The target is a ZAD domain-containing protein from Drosophila.

Target sequence: MSENEGSLTRRIAFVNPNDLDLTDCCRICKCRATVENGIKLRPLFNGRRLTRIIANTVHIEIKDIQGLPRFLCEKCLNILKTFSIFQVDFRRSEEEFKMAIEARRTYQMDTLMEFSTAIEMEKQRENDQKNAALVTNFLKKAKKTSKSKSKLQN

Starting minibinder sequence: VNLASIISQFMEFISGPPNNKRSLLLIRFLLKREFFSLERYLLRSDDDDDDDEFEEFKEAREEVEFIIEYRLRRL

Co-folded model of the target and the binder:
Amino acid sequence: MSENEGSLTRRIAFVNPNDLDLTDCCRICKCRATVENGIKLRPLFNGRRLTRIIANTVHIEIKDIQGLPRFLCEKCLNILKTFSIFQVDFRRSEEEFKMAIEARRTYQMDTLMEFSTAIEMEKQRENDQKNAALVTNFLKKAKKTSKSKSKLQN
Amino acid sequence: VNLASIISQFMEFISGPPNNKRSLLLIRFLLKREFFSLERYLLRSDDDDDDDEFEEFKEAREEVEFIIEYRLRRL
């Protein structure tokens, strides 16, 4: 029998259980909340939020095993949150760059074409309105001239 | 809170046109941007109680992404 294969079992058997029962300490940094140091611990297993964040950031599925710490200190929580946000920001940046390149290549020409078409349609609408006004004013002048001409010829 | 509003706006959007690939790709991009912003907000939140809002967000994101990808495949 190899001593290496039995070594872990012997070390567990000789470890003082009180040394492993650290219910008043942080699961990550092992700091203890004492009256003197003012360290505050937050529950780790009240929901799935913190355990899910840990799994997504450091790829460890922690379990609520009796005798192990069930808390995180504020310092470790802030580090975990900061790392989680960095991961989101990095993924967001990568996705935005990919979309920007794809959008530029695939749809840039169509966007310019739609914009050019809209400009030409507005110019045509303005010209149509201008021409309609000119025709209306011409007909008004033709009525006035016809009245004056009839009066003079009579 | 904002998640429910975003889901409602998206579901209204996908229930009608757009019927072309370009519009759906633009919608997917805009939705991904909103989902990243929401995820960042939820991770930064000081709400440290047993809050299932993060799980609700992930489930909603999965549903929305499935619908938009399904519609893109049909075009």

All structures and outcomes here are computed by a prediction model, and none has been measured in an experiment.

The first candidate carries L43I, near the end of the binder's second helix, and predicted affinity rises. Leu43 lies against target Ile53, Ser84 and Ile85, with its backbone hydrogen-bonded to target Arg49. Ile43 keeps these contacts and also reaches target Lys81, while the binder shifts and the backbone of its Arg44 bonds to that same lysine. The branched shape of isoleucine may suit this largely nonpolar patch better. This candidate becomes the parent sequence.

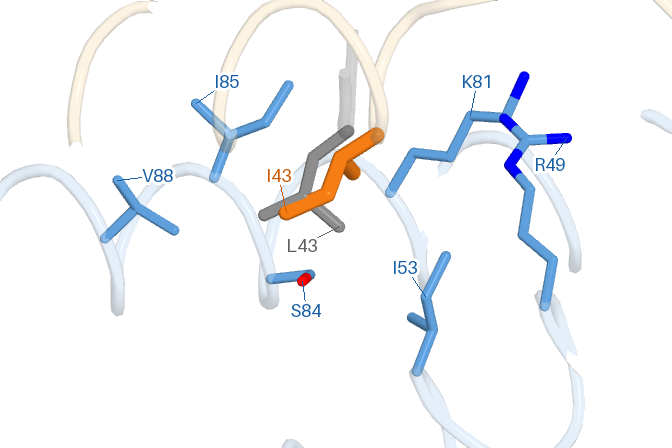
L43I near target Arg49, Ile53, Lys81, Ser84 and Ile85, with the old side chain in gray, the new one in orange and target residues in blue. Each close-up shows one of several predicted models, with close polar atoms joined by dashes; the text goes by what most predictions agree on, which may be fewer bonds.

With R44S, one position along, predicted affinity is essentially unchanged. Serine gives up the arginine's contact with target Ile85 but keeps the backbone hydrogen bond to target Lys81, and in the shifted pose binder Arg40 rests against target Asp89. The long side chain appears dispensable. The parent sequence stays as it is.

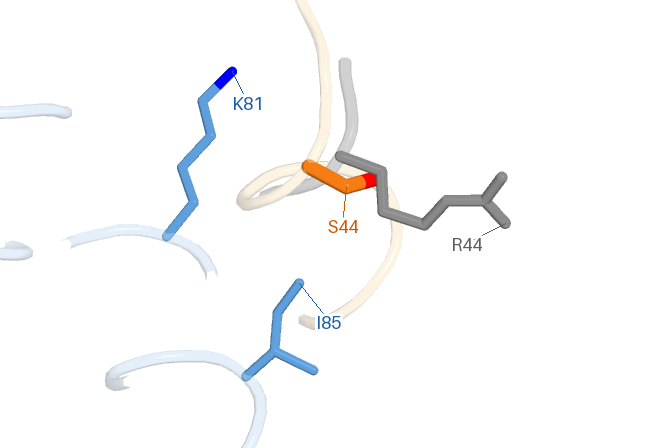
R44S near target Lys81 and Ile85, with the old binder overlaid on the new pose.

R44K, at the same position, also leaves predicted affinity level. Lysine makes the opposite trade, retaining the contact with target Ile85 and losing the backbone bond to target Lys81. Neither interaction seems essential by itself, and Arg44 is retained.

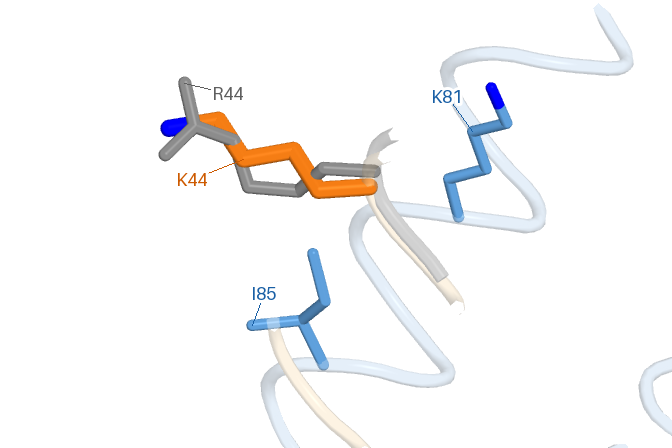
R44K beside target Lys81 and Ile85.

The substitution R61F, in the third helix, makes little difference to predicted affinity. Arg61 sits near the like charge of target Arg91, whereas phenylalanine finds no steady partner. As the binder moves, its Asp46, Asp51 and Asp52 form salt bridges to target Arg49, Arg52 and Arg48, respectively, but its Arg44 and Ser45 lose their backbone bonds to target Lys81. Gains and losses may cancel, and the substitution is not kept.

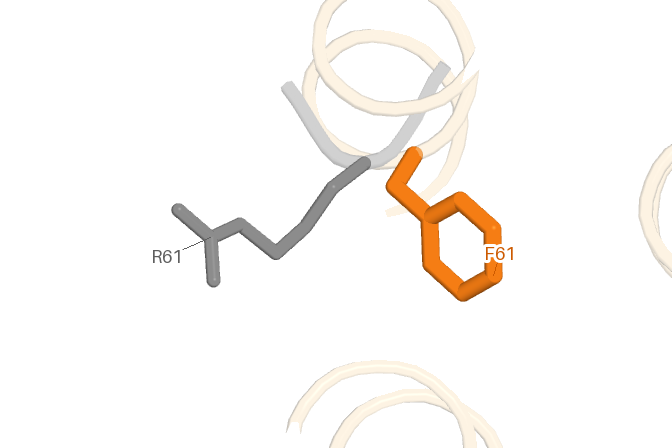
R61F, with the old binder overlaid on the new pose and no target residue near enough to draw.

For E56Q, also in the third helix, predicted affinity holds steady. Glu56 has no lasting contact with the target, and glutamine only grazes target Leu139. The pose shifts and some contacts lapse, including that of binder Ile43 with target Ile53, at no evident cost. The parent sequence is unchanged.

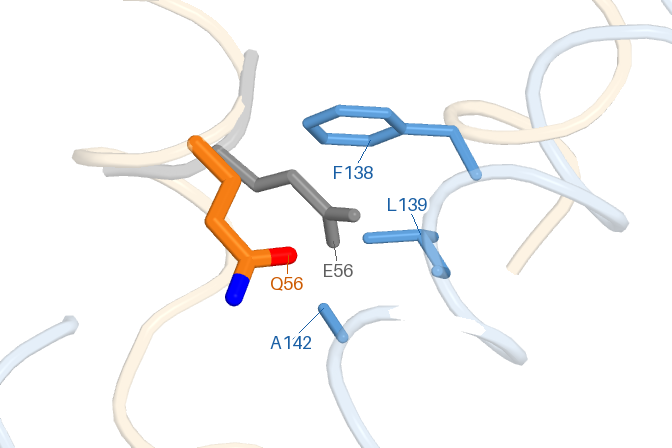
E56Q near target Phe138, Leu139 and Ala142, with the old binder overlaid on the new pose.

The next candidate combines R28E/R33V/F36I in the second helix, and predicted affinity falls. Position 28 makes no steady contact in either form, and Val33 gains one with target Arg92. Phe36, however, spans target Val88, Arg91, Arg92 and Glu95, while the shorter Ile36 reaches only Val88 and Arg92. This reduced coverage is a plausible cause, though the substitutions are not tested separately. All three are dropped.

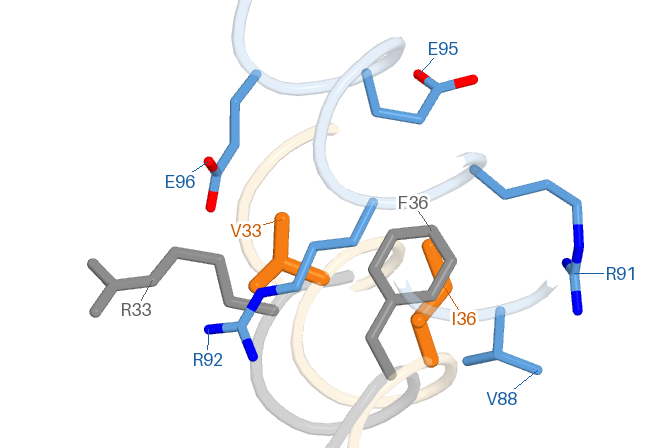
F36I and R33V with target Val88, Arg91, Arg92, Glu95 and Glu96.

With R33M alone, predicted affinity rises. Arg33 only brushes target Glu96, but methionine settles against both Glu96 and Arg92. Charged residues have hydrocarbon stems that offer a surface for packing, and a flexible, neutral side chain can probably use that surface without bringing a positive charge close to target Arg92. Met33 joins Ile43 in the parent sequence.

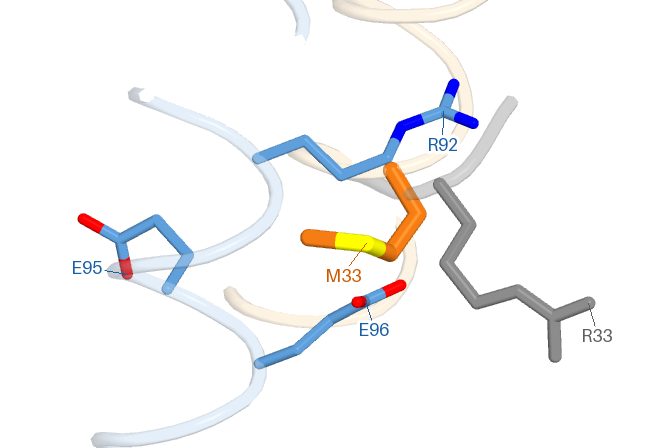
R33M beside target Arg92, Glu95 and Glu96.

Under F36E/R40A/S45N, predicted affinity falls sharply. The complex can no longer be modelled reliably, so only the old contacts can guide an explanation. Phe36 covers the patch around target Val88, Arg40 lies on target Ile85 and pairs with Asp89, and Ser45, in the loop after the second helix, bonds through its backbone to target Arg49 and Lys81. Putting a charge in place of the ring while removing a salt bridge could well undo the interface, but the blame cannot be divided. The candidate is discarded.

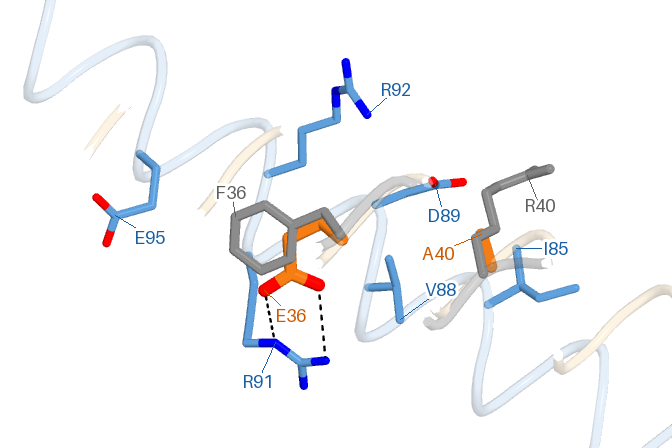
F36E and R40A with target Ile85, Val88, Asp89, Arg91, Arg92 and Glu95.

Predicted affinity falls with F29I/K32A/D47N. Phe29 touches target Glu96 and Met99, but isoleucine reaches only Met99. Alanine at 32 loses both the packing and the salt bridge that lysine makes with target Glu95. In the loop, Asn47 gains a backbone bond to target Arg49, and binder Asp48 pairs with that arginine. These gains apparently fail to offset the losses along the second helix, and the parent sequence stands.

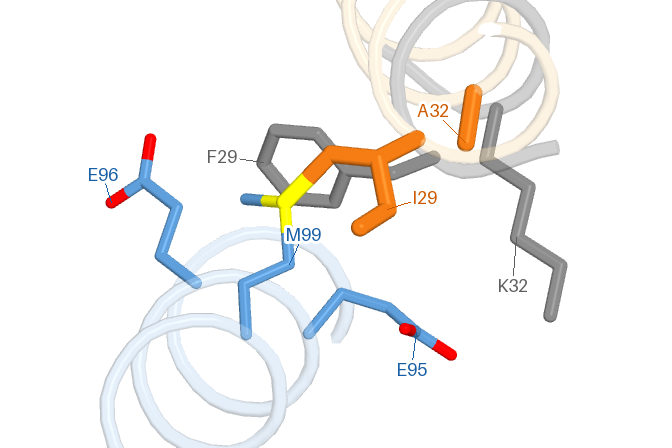
F29I and K32A facing target Glu95, Glu96 and Met99.

Taken alone, D47N leaves predicted affinity about where it was. Asp47 has no steady partner, and asparagine makes only slight contact with target Arg49. Binder Lys58 gains a hydrogen bond to target Asn56 as some packing elsewhere is lost. The result points to F29I, K32A or both as the likely source of the preceding fall. D47N is not adopted.

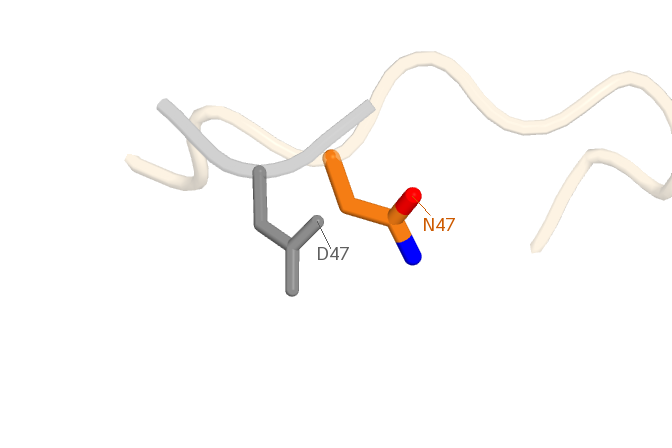
D47N, with no target residue close enough to be shown.

The combination E39M/D46E/E55R lowers predicted affinity. Met39 keeps the contact with target Val88 but cannot replace the glutamate's salt bridge to target Arg91. Glu46 preserves the aspartate's bridges to target Arg42 and Lys81 and adds one to Arg49. In the third helix, Glu55 lies against target Arg48 and pairs with Arg52, whereas Arg55 holds neither. Losing acids that face target arginines is a likely explanation, although no single substitution is isolated. None is kept.

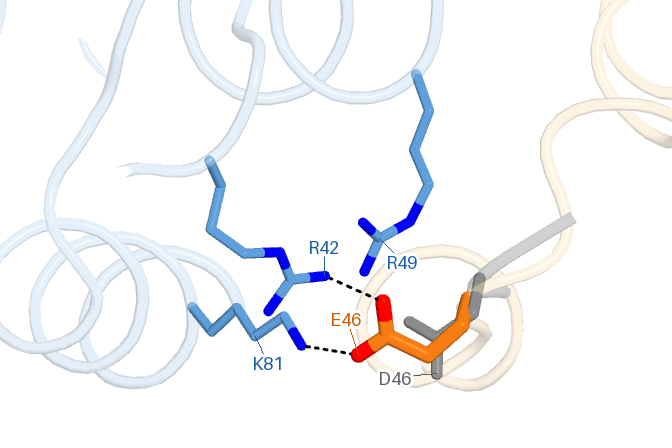
D46E with target Arg42, Arg49 and Lys81, the old binder overlaid on the new pose.

D46K reverses a charge in the loop, and predicted affinity falls steeply. Asp46 forms salt bridges with target Arg42 and Lys81, and with lysine in its place the binder has no dependable modelled position. A positive side chain is probably repelled by this basic cluster, which fits the way glutamate preserved the bridges. Asp46 stays.

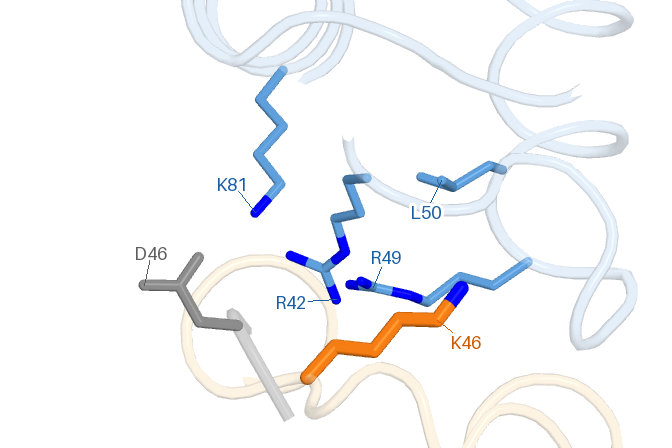
D46K near target Arg42, Arg49, Leu50 and Lys81, with the variant overlaid on the earlier pose.

The single substitution F36K brings a large fall in predicted affinity. Lysine still lies along target Val88, Arg91 and Arg92, but it loses target Glu95, and the salt bridge from binder Glu39 to target Arg91 disappears. Binder Ile43 and Phe54 also lose some packing. A positive charge between target arginines, in place of a nonpolar ring, is probably costly even when many contacts survive. The candidate is set aside.

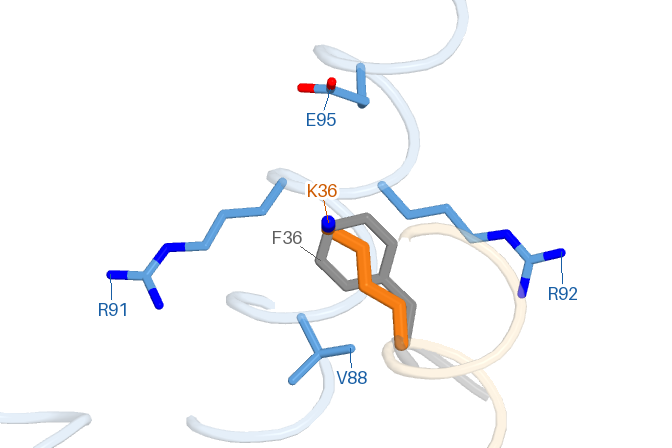
F36K among target Val88, Arg91, Arg92 and Glu95.

With F36M, predicted affinity shows no appreciable change. Although the pose shifts, methionine covers the same target residues as phenylalanine: Val88, Arg91, Arg92 and Glu95. Read alongside the isoleucine, glutamate and lysine candidates, this suggests that the site needs an uncharged, hydrophobic side chain with enough reach, and that a ring is optional. The parent sequence keeps Phe36.

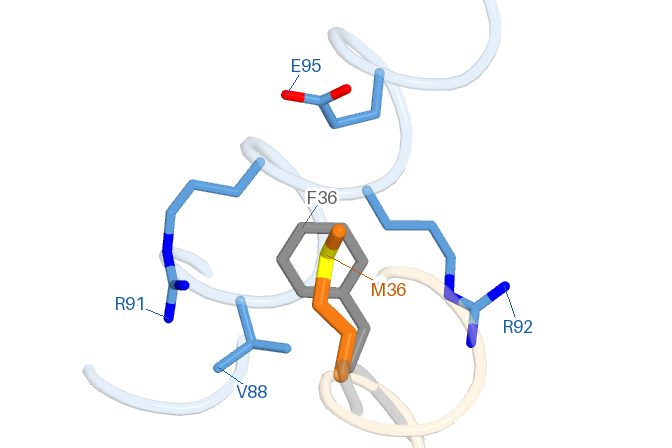
F36M among target Val88, Arg91, Arg92 and Glu95, with the old binder overlaid on the new pose.

For P18K/L25K/K58L, predicted affinity rises. Loop position 18 has no steady target contact before or after. Early in the second helix, Lys25 forms a salt bridge to target Glu102, where leucine had no partner. Leu58, like the lysine it replaces, only skims target Arg52 and Asn56. Binder Phe54 gains contact with target Arg52, while Ile43 loses target Ile53. The new salt bridge is an attractive explanation, but the credit belongs to the set, and all three enter the parent sequence.

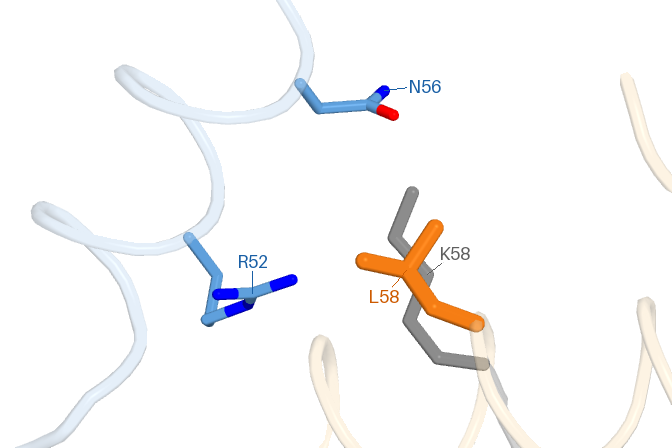
K58L near target Arg52 and Asn56.

Predicted affinity is much the same after K32R/R40K/R44A. Arg32 preserves the packing and salt bridge with target Glu95. Lys40 keeps the contact with target Ile85 and the bridge to Asp89, and also reaches Val88. Ala44 only grazes the target, again suggesting that this side chain matters little. Positions 32 and 40 appear to accept either long basic residue, at least in this combination. The substitutions are not carried forward.

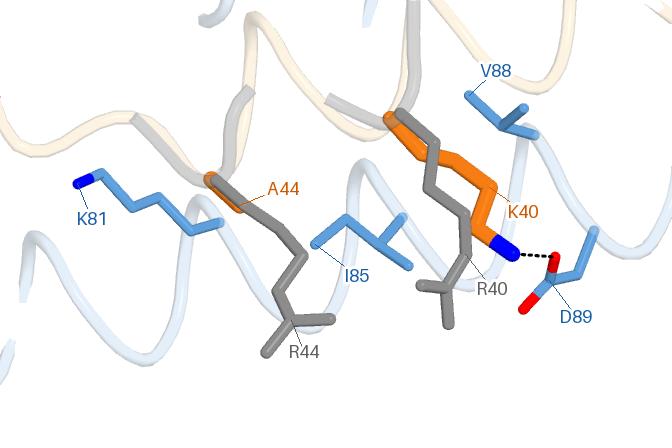
R40K and R44A with target Lys81, Ile85, Val88 and Asp89, the old binder overlaid on the new pose.

When K25D/D52I/R61K is introduced, predicted affinity falls. Asp25 loses the salt bridge to target Glu102, and Ile52 loses the one that binder Asp52 makes with target Arg48. Lys61 no longer sits close to target Arg91. In the shifted pose the first helix meets target Asn131, Leu134 and Phe138, but binder Glu39 loses its bridge to target Arg91. The broken charge pairs probably outweigh the new packing, though their shares are unknown. The parent sequence is retained.

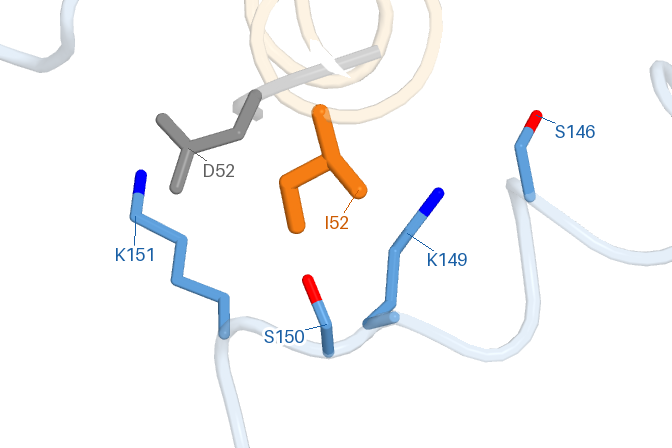
D52I with target Ser146, Lys149, Ser150 and Lys151, the old binder overlaid on the new pose.

The candidate I43V/S45F/E55H leaves predicted affinity roughly unchanged. Valine, branched like isoleucine, keeps the contacts with target Arg49, Lys81, Ser84 and Ile85. Phe45 retains the bonds to target Arg49 and Lys81, which come from the backbone and so need no serine. His55 replaces the salt bridge to target Arg52 with hydrogen bonds to Arg48 and Arg52, and binder Glu59 takes up a bridge to Arg52. Each role seems preserved or compensated, and the parent sequence does not change.

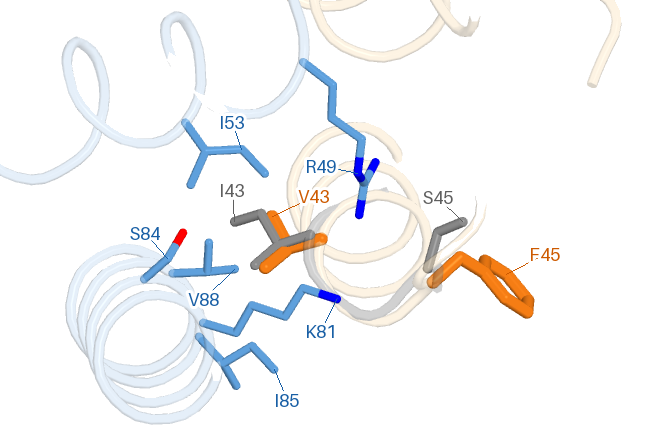
I43V and S45F with target Arg49, Ile53, Lys81, Ser84, Ile85 and Val88.

With S8A/Q9R/L26Q, predicted affinity rises. Positions 8 and 9, in the first helix, have no steady contact with the target in either form. Gln26 rests against target Met99, which leucine only brushes, and binder Ile43 regains target Ile53. Closer packing may contribute, as may alanine's preference for helices, but the contacts do not single out a cause. All three substitutions are kept.

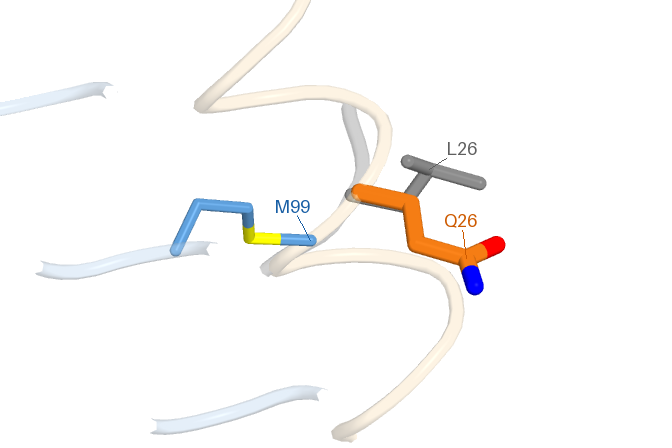
L26Q beside target Met99.

This candidate is the best overall. It carries S8A/Q9R/P18K/L25K/L26Q/R33M/L43I/K58L, its interface is modelled with confidence, and its predicted affinity is far above that of the starting design.

Final sequence: VNLASIIARFMEFISGPKNNKRSLKQIRFLLKMEFFSLERYLIRSDDDDDDDEFEEFLEAREEVEFIIEYRLRRL

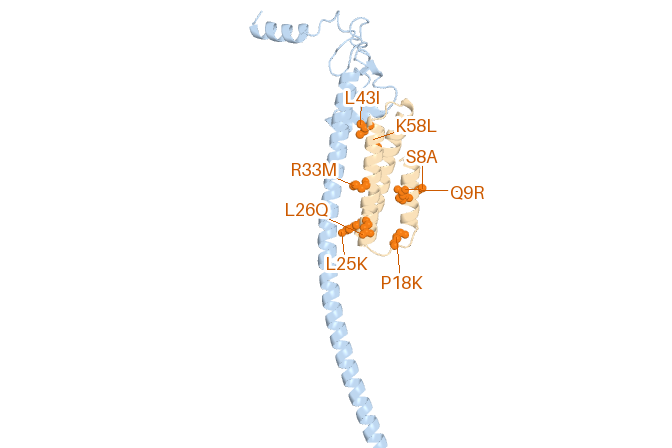
The whole final complex, with the target in pale blue, the binder in pale orange and the side chains that differ from the start as orange spheres.

For this target, the predictions favor a binder whose second helix lays hydrophobic side chains along the helical surface from target Lys81 to Met99. Position 36 needs a long nonpolar residue, phenylalanine or methionine, across target Val88, Arg91, Arg92 and Glu95. Methionine is preferred to arginine at 33, and isoleucine to leucine at 43, where valine is tolerated in combination. Phe29 against target Glu96 and Met99, and Phe54 against target Arg49, Arg52 and Ile53, extend the packing, though neither is tested alone.

Around this core, the predictions favor complementary charges. Basic residues at binder positions 22, 25, 32 and 40 meet target Asp110, Glu102, Glu95 and Asp89, respectively. Acidic residues at 39, 46, 51 and 55 meet target Arg91, Lys81, Arg49 and Arg52. The evidence is most direct for position 46, while the other pairs are inferred from contacts or grouped substitutions. The end of the second helix and the following loop supply backbone bonds to target Arg49 and Lys81, and side chains at 44, 47, 56 and 61 appear to allow some freedom.

The clearest things to avoid are a charge at position 36 and a positive residue at 46. Shortening the side chains at 29 and 36, or removing several salt bridges at once, also accompanies lower predicted affinity.